Shaping a minibinder for a bacterial four helix bundle

The target is a bacterial four helix bundle protein, possibly one domain of a larger chain. Its binding site spans helices near both ends of the sequence and a partly looped stretch near the C terminus, mixing hydrophobic side chains with charged ones, many of them basic.

Target sequence: MTQPSSKYDLEERTAQFGESVIILCRTIKQDSICSPIINQLIRSATSIGANYSEANAASSRKDFSNKIFICKKEAQETRHWLRMLRTALPSLAEPPEPIVSECQELTLIFQKITSSLRQNTGTLKIDKLKI

Starting binder, 85 residues: MKKEEVIEVFEELKEDLRAFIKDFQDDKSEFSSERTVRDVKNILKDQIEYIIEVLENNKDDFDLSEEEYEEMLKEFEEMLEELDQ

Modelled complex:
């Protein structure tokens, strides 16, 4: 069986992560403390895949780089909101562990990608070559 | 664009990619899963393949000699092979 290309596997992986966060949040009884945390968590978690999909469709290396940095930011923010949610719902400590672990993995992936893109590197200059 | 500018851009790309490949290989053990290692490796390969595509599709516009073109292509292809280890 042929392995799918990396951009499709990570695109599916980030979409599945967003889905898992949505499923988690559907199990939570809403109140005035949890609702604003859940709103932020769902936004940031689903934004990871949305921005990665846009990166894959980027028309320039600069646009690709910008979208990847956004993916990193959204993954880091999602980790923050997962921590906030765990605090708001102490009884939830066990169920989120696979989600927390996957959020950390996605953060590491985007950290490595962004470190390779170096600000004002040749990757950004390649756009000039196509003119 | 002047040939010297093209060569300079590709040299910068080469140096950036070699630094990232080294960083990736040094840090492999920090990733918790084979899926994550594969995803990072394949994204690197996609970046290198894109650069090769630009070089191949614009060879005539870059005003590179056959020797200059083949040398550049060889170096990026060697990077792809290194990642497959």
């Amino acid at each position: 069986m042929t392995q799918p290309s990396s951009k499709y596997d990570l695109e599916e992986r980030t979409a599945q992560f967003g889905e898992s966060v949505i499923i988690l949040c559907r199990t939570i009884k809403q109140d005035s403390i949890c609702s604003p945390i859940i709103n932020q968590l769902i936004r940031s978690a689903t934004s990871i895949g949305a921005n990665y999909s846009e990166a894959n469709a980027a028309s320039s290396r600069k646009d690709f780089s910008n979208k990847i940095f956004i993916c990193k930011k959204e993954a880091q923010e999602t980790r923050h909101w997962l921590r906030m949610l765990r605090t708001a719902l102490p009884s939830l400590a066990e169920p989120p562990e696979p989600i927390v672990s996957e959020c950390q993995e996605l953060t590491l992936i985007f950290q490595k990608i962004t470190s390779s893109l170096r600000q004002n590197t040749g990757t950004l200059k390649i756009d000039k070559l196509k003119i | 664009m002047k040939k010297e500018e093209v060569i300079e851009v590709f040299e910068e790309l080469k140096e950036d990619l070699r630094a990232f490949i080294k960083d990736f290989q040094d840090d492999k053990s920090e990733f918790s899963s084979e899926r994550t290692v594969r995803d990072v490796k394949n994204i690197l390969k996609d970046q290198i393949e894109y650069i090769i595509e630009v070089l191949e599709n614009n060879k005539d516009d870059f005003d590179l000699s056959e020797e200059e073109y083949e040398e550049m292509l060889k170096e990026f292809e060697e990077m792809l092979e290194e990642l497959d280890q």

All structures and effects described here are computed, and none has been confirmed by experiment.

At the start, the binder's first helix lies along the target from K112 to L129, while its second meets target S6, D9, R13, E105, I109 and I113. Mutations always refer to the binder. Each design is built on, and compared with, the best so far, called the incumbent.

The first design makes D27E, lengthening an aspartate that packs against target K112 and forms a salt bridge with it. Predicted binding is essentially unchanged. Glutamate keeps the bridge, suggesting that either acid can reach this flexible lysine. The starting binder remains the incumbent.

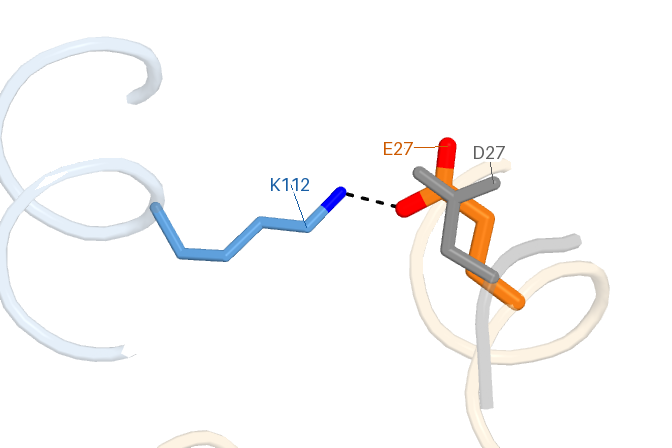
D27E beside target K112, with the old side chain in gray, the new one in orange and target residues in blue. Throughout, dashed lines are the polar contacts of just the one model drawn; the discussion ignores those that don't recur across predictions.

R35A+R38E alters two arginines on the second helix. Binder R35 pairs with target D9 and rests against target R13 despite their like charges, and binder R38 touches target Q3. The pair is predicted to diminish binding greatly and is dropped. No reliable bound arrangement emerges, so the lost salt bridge and the charge reversal are both possible causes.

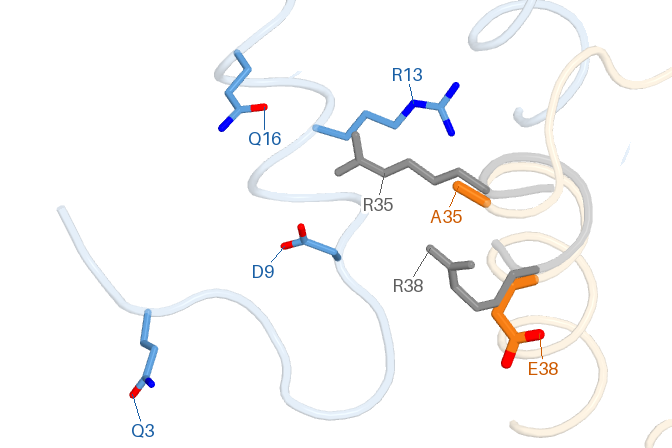
R35A+R38E with target Q3, D9, R13 and Q16.

D39V replaces an aspartate that bridges to target R13 while lying near the acidic target D9. Binding is predicted to diminish, and the incumbent stays. The complex is too uncertain to show new contacts, but the pairing with R13 may be worth more than relief from the neighboring acid.

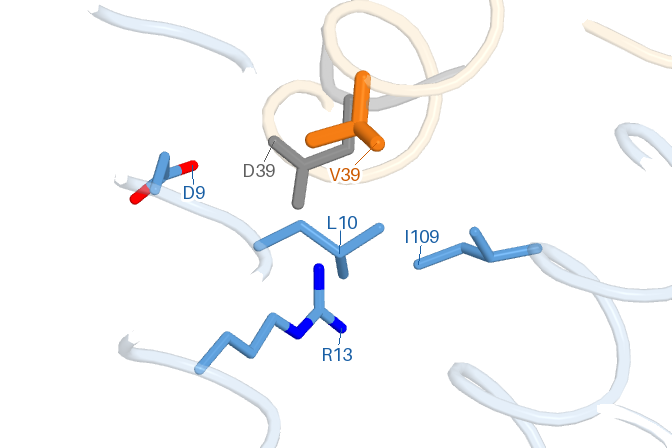
D39V with target D9, L10, R13 and I109.

In S32K+D46G, both original residues make hydrogen bonds, the loop serine to target E105 and the aspartate to target S6. The prediction hardly moves, and neither mutation is kept. The lysine packs on E105 and the glycine makes no lasting contact, so these side-chain hydrogen bonds appear dispensable, at least as a pair.

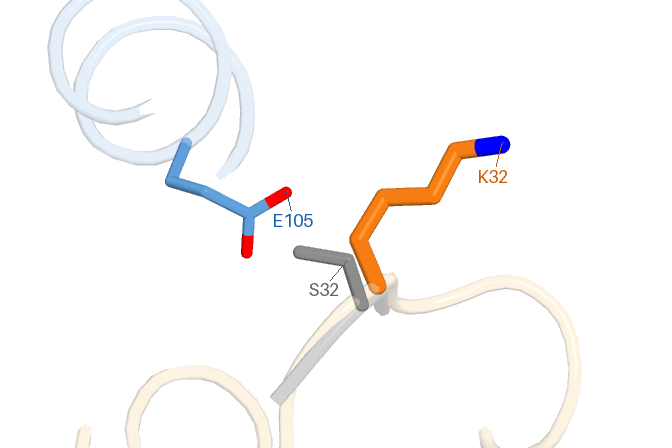
S32K beside target E105.

D16E extends an aspartate that packs on target R118 and forms a salt bridge with it. This design is predicted to bind about as well as the incumbent, which stands. The glutamate instead hydrogen bonds to target T121 and the backbone of G122, apparently an even trade.

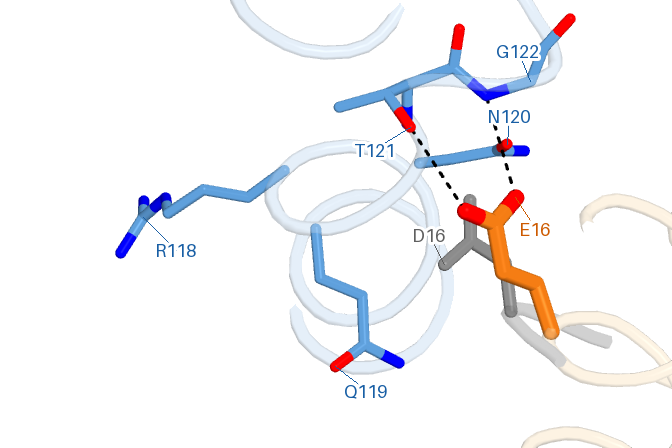
D16E with target R118, Q119, N120, T121 and G122.

I21V trims a first-helix residue that has no steady contact with the target. Predicted binding stays level, and the mutation is left behind. Valine also makes no contact. Binder D16 loses its bridge to target R118 here, another hint that this bridge matters little.

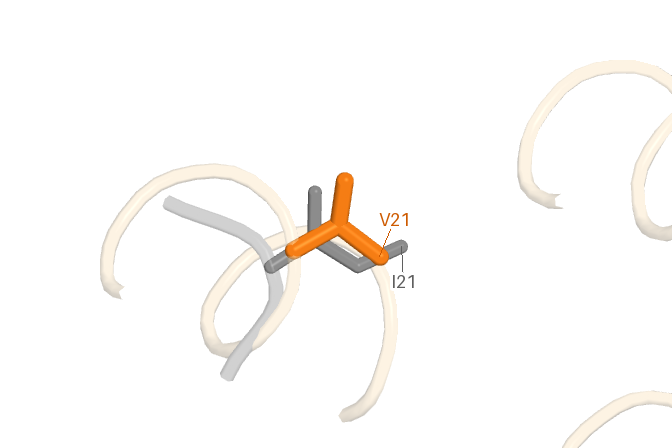
I21V, with no target residue near enough to be drawn.

Y50H changes a tyrosine that packs on target R61 and I126 and hydrogen bonds to target K130. There is no appreciable effect on predicted binding, so tyrosine stays. Histidine only grazes K130, and the contacts do not explain why giving up so much costs so little.

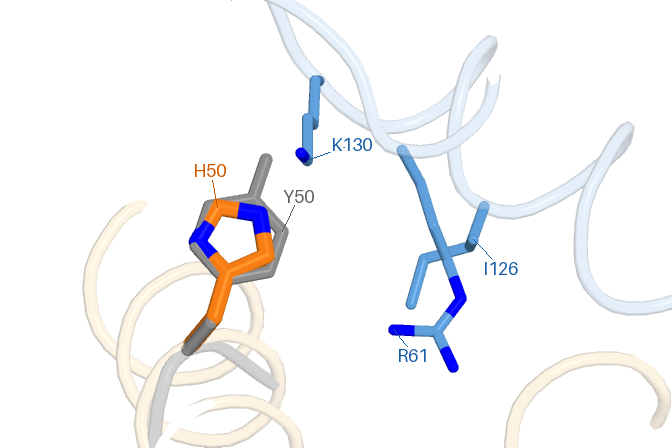
Y50H with target R61, I126 and K130.

E12Q+L13P+F20M reworks the first helix. Binder E12 bridges to target K125, L13 packs on target G122 and I126, and F20 packs on target K112 and S116. Together these mutations are predicted to boost binding, and the design becomes the incumbent. The new glutamine and proline only brush target R118 and I126, respectively, while the methionine lies against target I113, S116 and L117. Binder Q47 also gains a hydrogen bond to target R61. Flexible methionine may fit the hydrophobic surface better, and proline may reshape the helix, but their contributions cannot be separated.

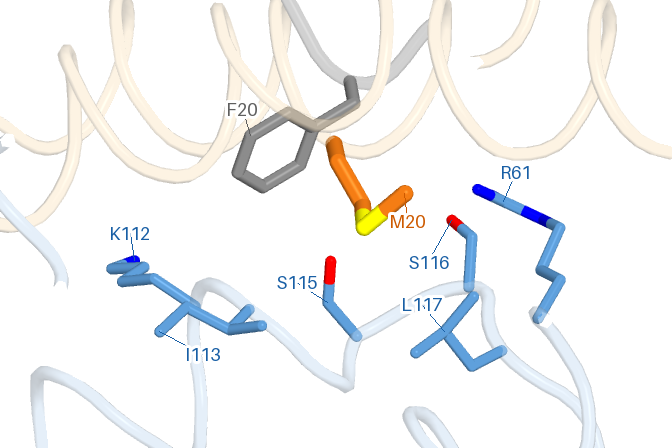
F20M with target R61, K112, I113, S115, S116 and L117.

D16E is now tried in this background, where the aspartate packs on target S116. It is predicted to boost binding greatly and joins the incumbent. The glutamate forms a salt bridge with target R61 and packs on L117, and binder P13 also comes to rest on R61. The extra methylene probably brings the charge within reach of the arginine. A mutation that was neutral earlier can thus matter once its neighbors change.

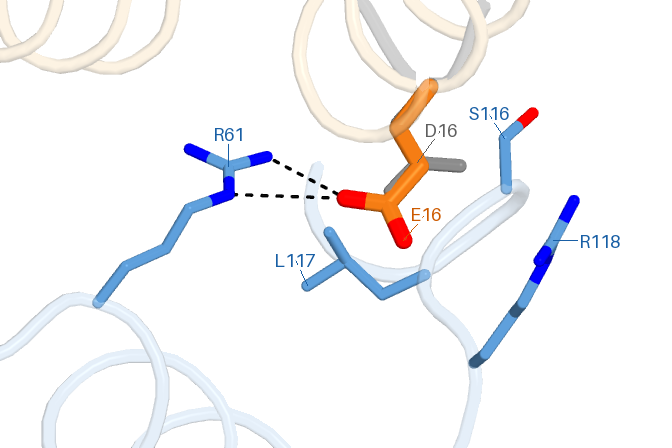
D16E with target R61, S116, L117 and R118.

D27E+D39V+I43F changes the acids paired with target K112 and R13, along with an isoleucine that packs on target L10, Y52 and I113. Predicted binding diminishes sharply, and all three are discarded. Binder E27 keeps its bridge, but V39 trades the R13 pairing for packing on target Y8, L10 and I109, and F43 lies against target Y8, I113, S116 and L117. Binder E16 also loses its bridge to target R61. The added hydrophobic contact seems a poor substitute for these charge pairs.

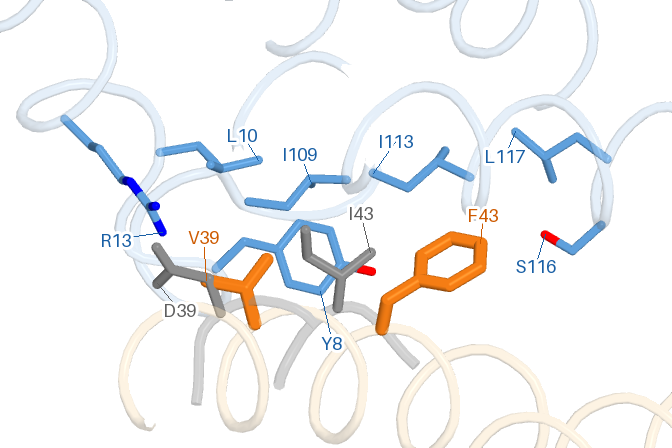
I43F and D39V with target Y8, L10, R13, I109, I113, S116 and L117.

F10H+A19R+D27Y replaces a phenylalanine packed on target I126 and L129, an alanine just touching target S116, and the aspartate paired with target K112. A large loss of binding is predicted, leaving the incumbent in place. The binder finds no dependable position on the target. A more polar ring, a positive charge beside a basic surface and a lost acid could each contribute.

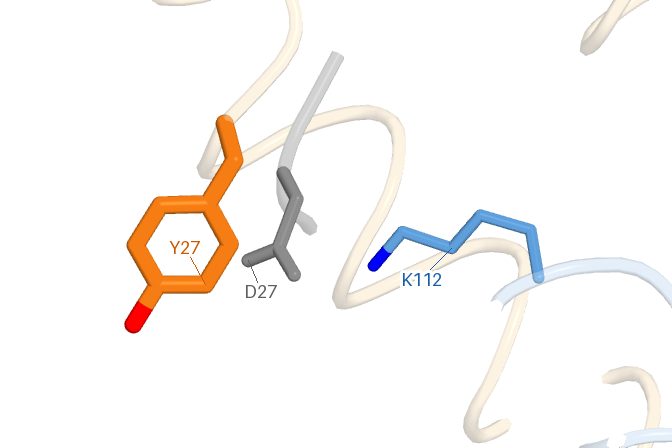
D27Y beside target K112.

D27E+I43F again changes the partner of target K112 and the isoleucine against target L10, Y52 and I113, this time with binder D39 intact. The combination is predicted to diminish binding and is set aside. Glutamate holds its bridge, and phenylalanine keeps the old contacts while adding target F64, but binder E8 loses its bridge to target K125. Since D27E was neutral alone in the starting binder, the bulky ring is the likelier cause, though it is not tested alone.

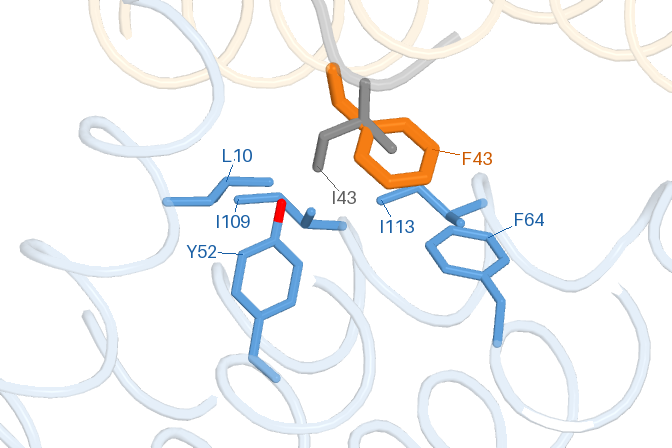
I43F with target L10, Y52, F64, I109 and I113.

D39V is next applied alone to the current incumbent, whose aspartate bridges to target R13, packs on L10 and sits near D9. The mutation is predicted to diminish binding severely and is rejected. Valine packs on target L10 and I109 but cannot pair with R13, and the distant bridge from binder E16 to target R61 disappears too. The aspartate probably helps set the position of the whole binder.

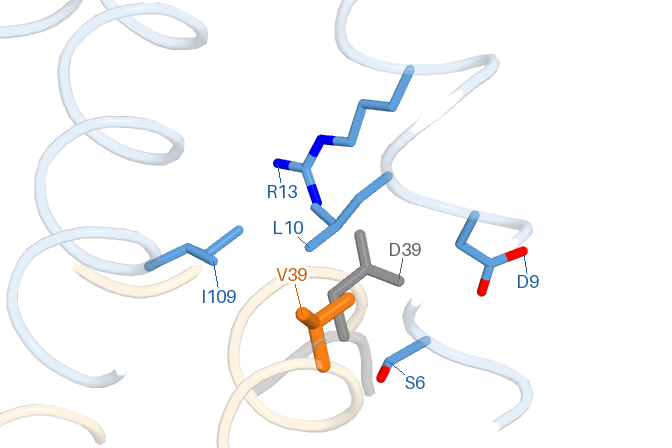
D39V with target S6, D9, L10, R13 and I109.

M20R+R35Q alters the methionine on target I113, S116 and L117 and the arginine paired with target D9. Predicted binding holds steady, as does the incumbent. Binder R20 approaches the like charge of target R61, but packs on I113, T114 and S115 and hydrogen bonds to the S115 backbone. Binder Q35 still rests on target R13 without the bridge to D9. That bridge therefore looks nonessential here, although the two mutations could offset each other.

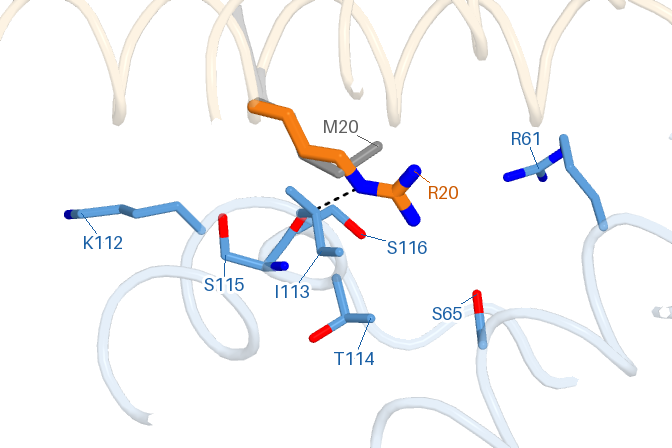
M20R with target R61, S65, K112, I113, T114, S115 and S116.

P13A replaces the binder proline that packs on target R61 with a residue that normally favors helices. The prediction is for greatly diminished binding, so proline is retained. The binder shifts, the alanine meets target T123 and I126, and the bridges from binder E16 to target R61 and binder E8 to target K125 are lost. The rigid proline ring may impose a local shape that presents E16 to its partner.

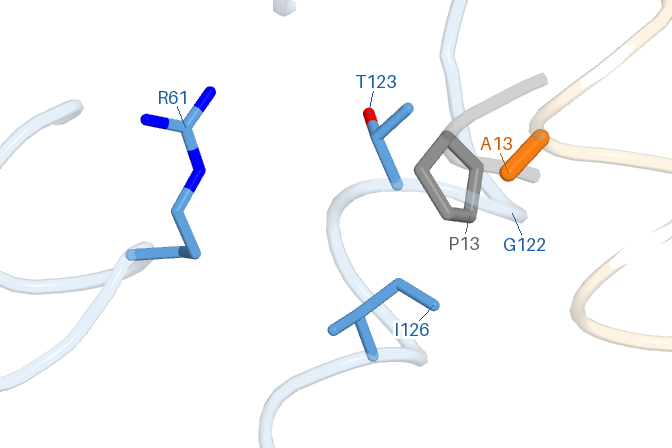
P13A with target R61, G122, T123 and I126.

V9I enlarges a binder valine that packs on target K125 and I126. This makes no real difference to predicted binding and is not adopted. Isoleucine touches the same residues, so its extra carbon seems to find nothing new to fill.

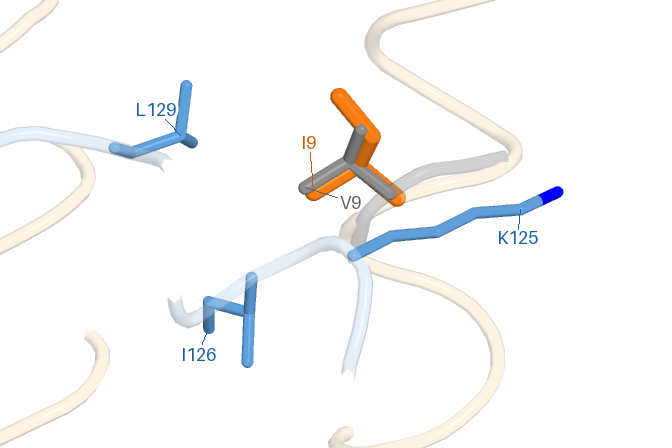
V9I with target K125, I126 and L129.

D61H removes a binder aspartate that bridges to target K130. The design is predicted to match the incumbent and does not replace it. Histidine makes no steady contact, suggesting that this peripheral bridge contributes little, as is common for charge pairs exposed to water.

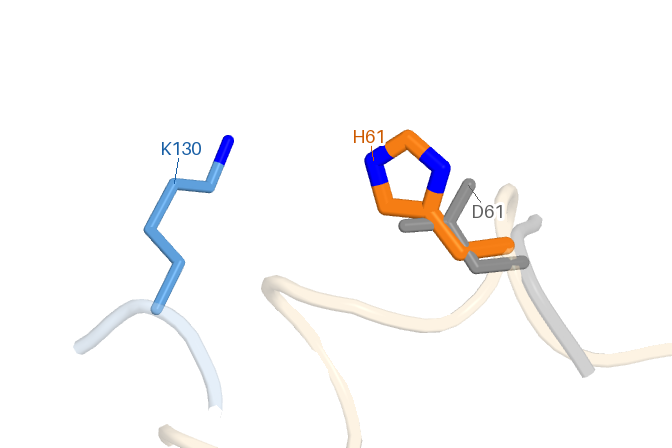
D61H beside target K130.

E16Y+F31D+N58Q touches three regions. Binder E16 bridges to target R61 and packs on L117, F31 packs on target K112, and N58 packs on target L129 and K130 and hydrogen bonds to the K130 backbone. Binding is predicted to diminish steeply, and none of the three is kept. The tyrosine lies against target N120, the aspartate makes no stable contact, and the glutamine keeps only the backbone bond. Losing the R61 bridge fits the earlier pattern, but the lost packing could share the blame.

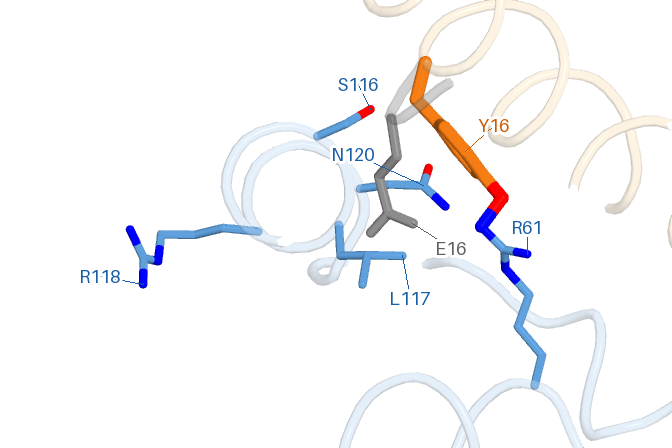
E16Y with target R61, S116, L117, R118 and N120.

T36S+F62W changes a threonine that hydrogen bonds to target R13 and E105 and packs on I109, and a loop phenylalanine on target L129. The pair is predicted to boost binding and becomes the incumbent. Serine preserves the threonine's contacts and adds packing on E105, while tryptophan stays on L129. Binder E5 takes over the bridge to target K125 from binder E8, and binder F10 moves from target I126 to I131. A smaller hydroxyl residue may seat more closely and a broader ring may cover more of the leucine, but neither is tested separately.

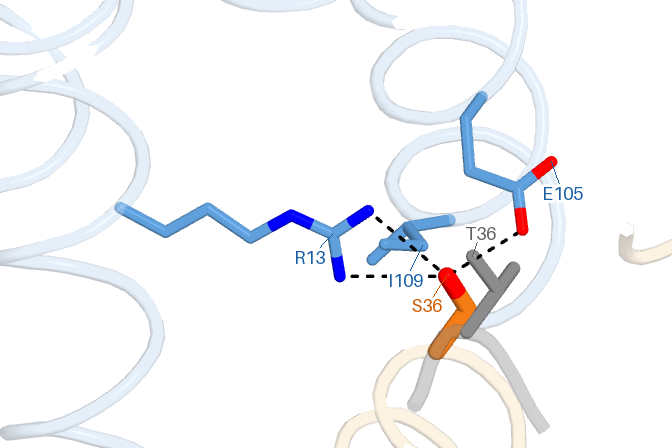
T36S with target R13, E105 and I109.

This last incumbent is the best design overall. It carries E12Q+L13P+D16E+F20M+T36S+F62W, has a confidently modelled interface, and is predicted to bind far better than the starting binder.

Final binder: MKKEEVIEVFEQPKEELRAMIKDFQDDKSEFSSERSVRDVKNILKDQIEYIIEVLENNKDDWDLSEEEYEEMLKEFEEMLEELDQ

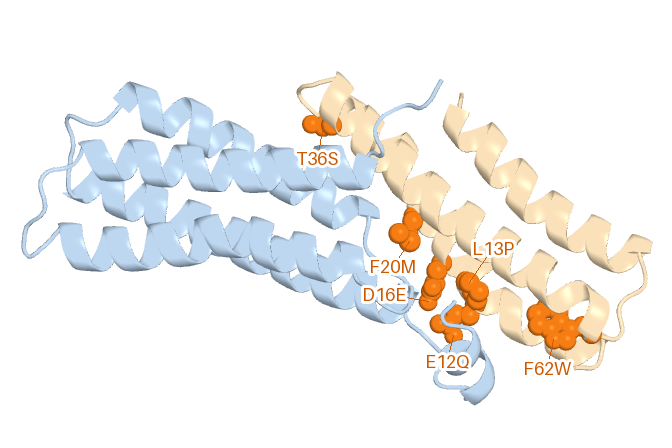
The final complex, with the target in pale blue, the binder in pale orange and side chains that differ from the start as orange spheres.

Against this target, the predictions chiefly favor two acids placed opposite arginines: aspartate at binder position 39 for target R13, and glutamate at 16 for target R61, supported by proline at 13. Either acid appears to serve at binder position 27, facing target K112. Around these, the best design has a long, flexible side chain at 20 and isoleucine at 43 against target I113, a small hydroxyl residue at 36 between target R13 and E105, and aromatic rings at 31 on target L108 and I109 and at 62 on target L129. Binder positions 9, 21, 32, 46, 50 and 61 tolerate the substitutions tried. The predictions argue against trading the acid at 39 for a hydrophobic residue or the proline for alanine. Less certainly, because these changes came in combinations, they also argue against a bulky ring at 43, tyrosine at 16 or 27, more polar replacements for the rings at 10 and 31, and removing both arginines at 35 and 38.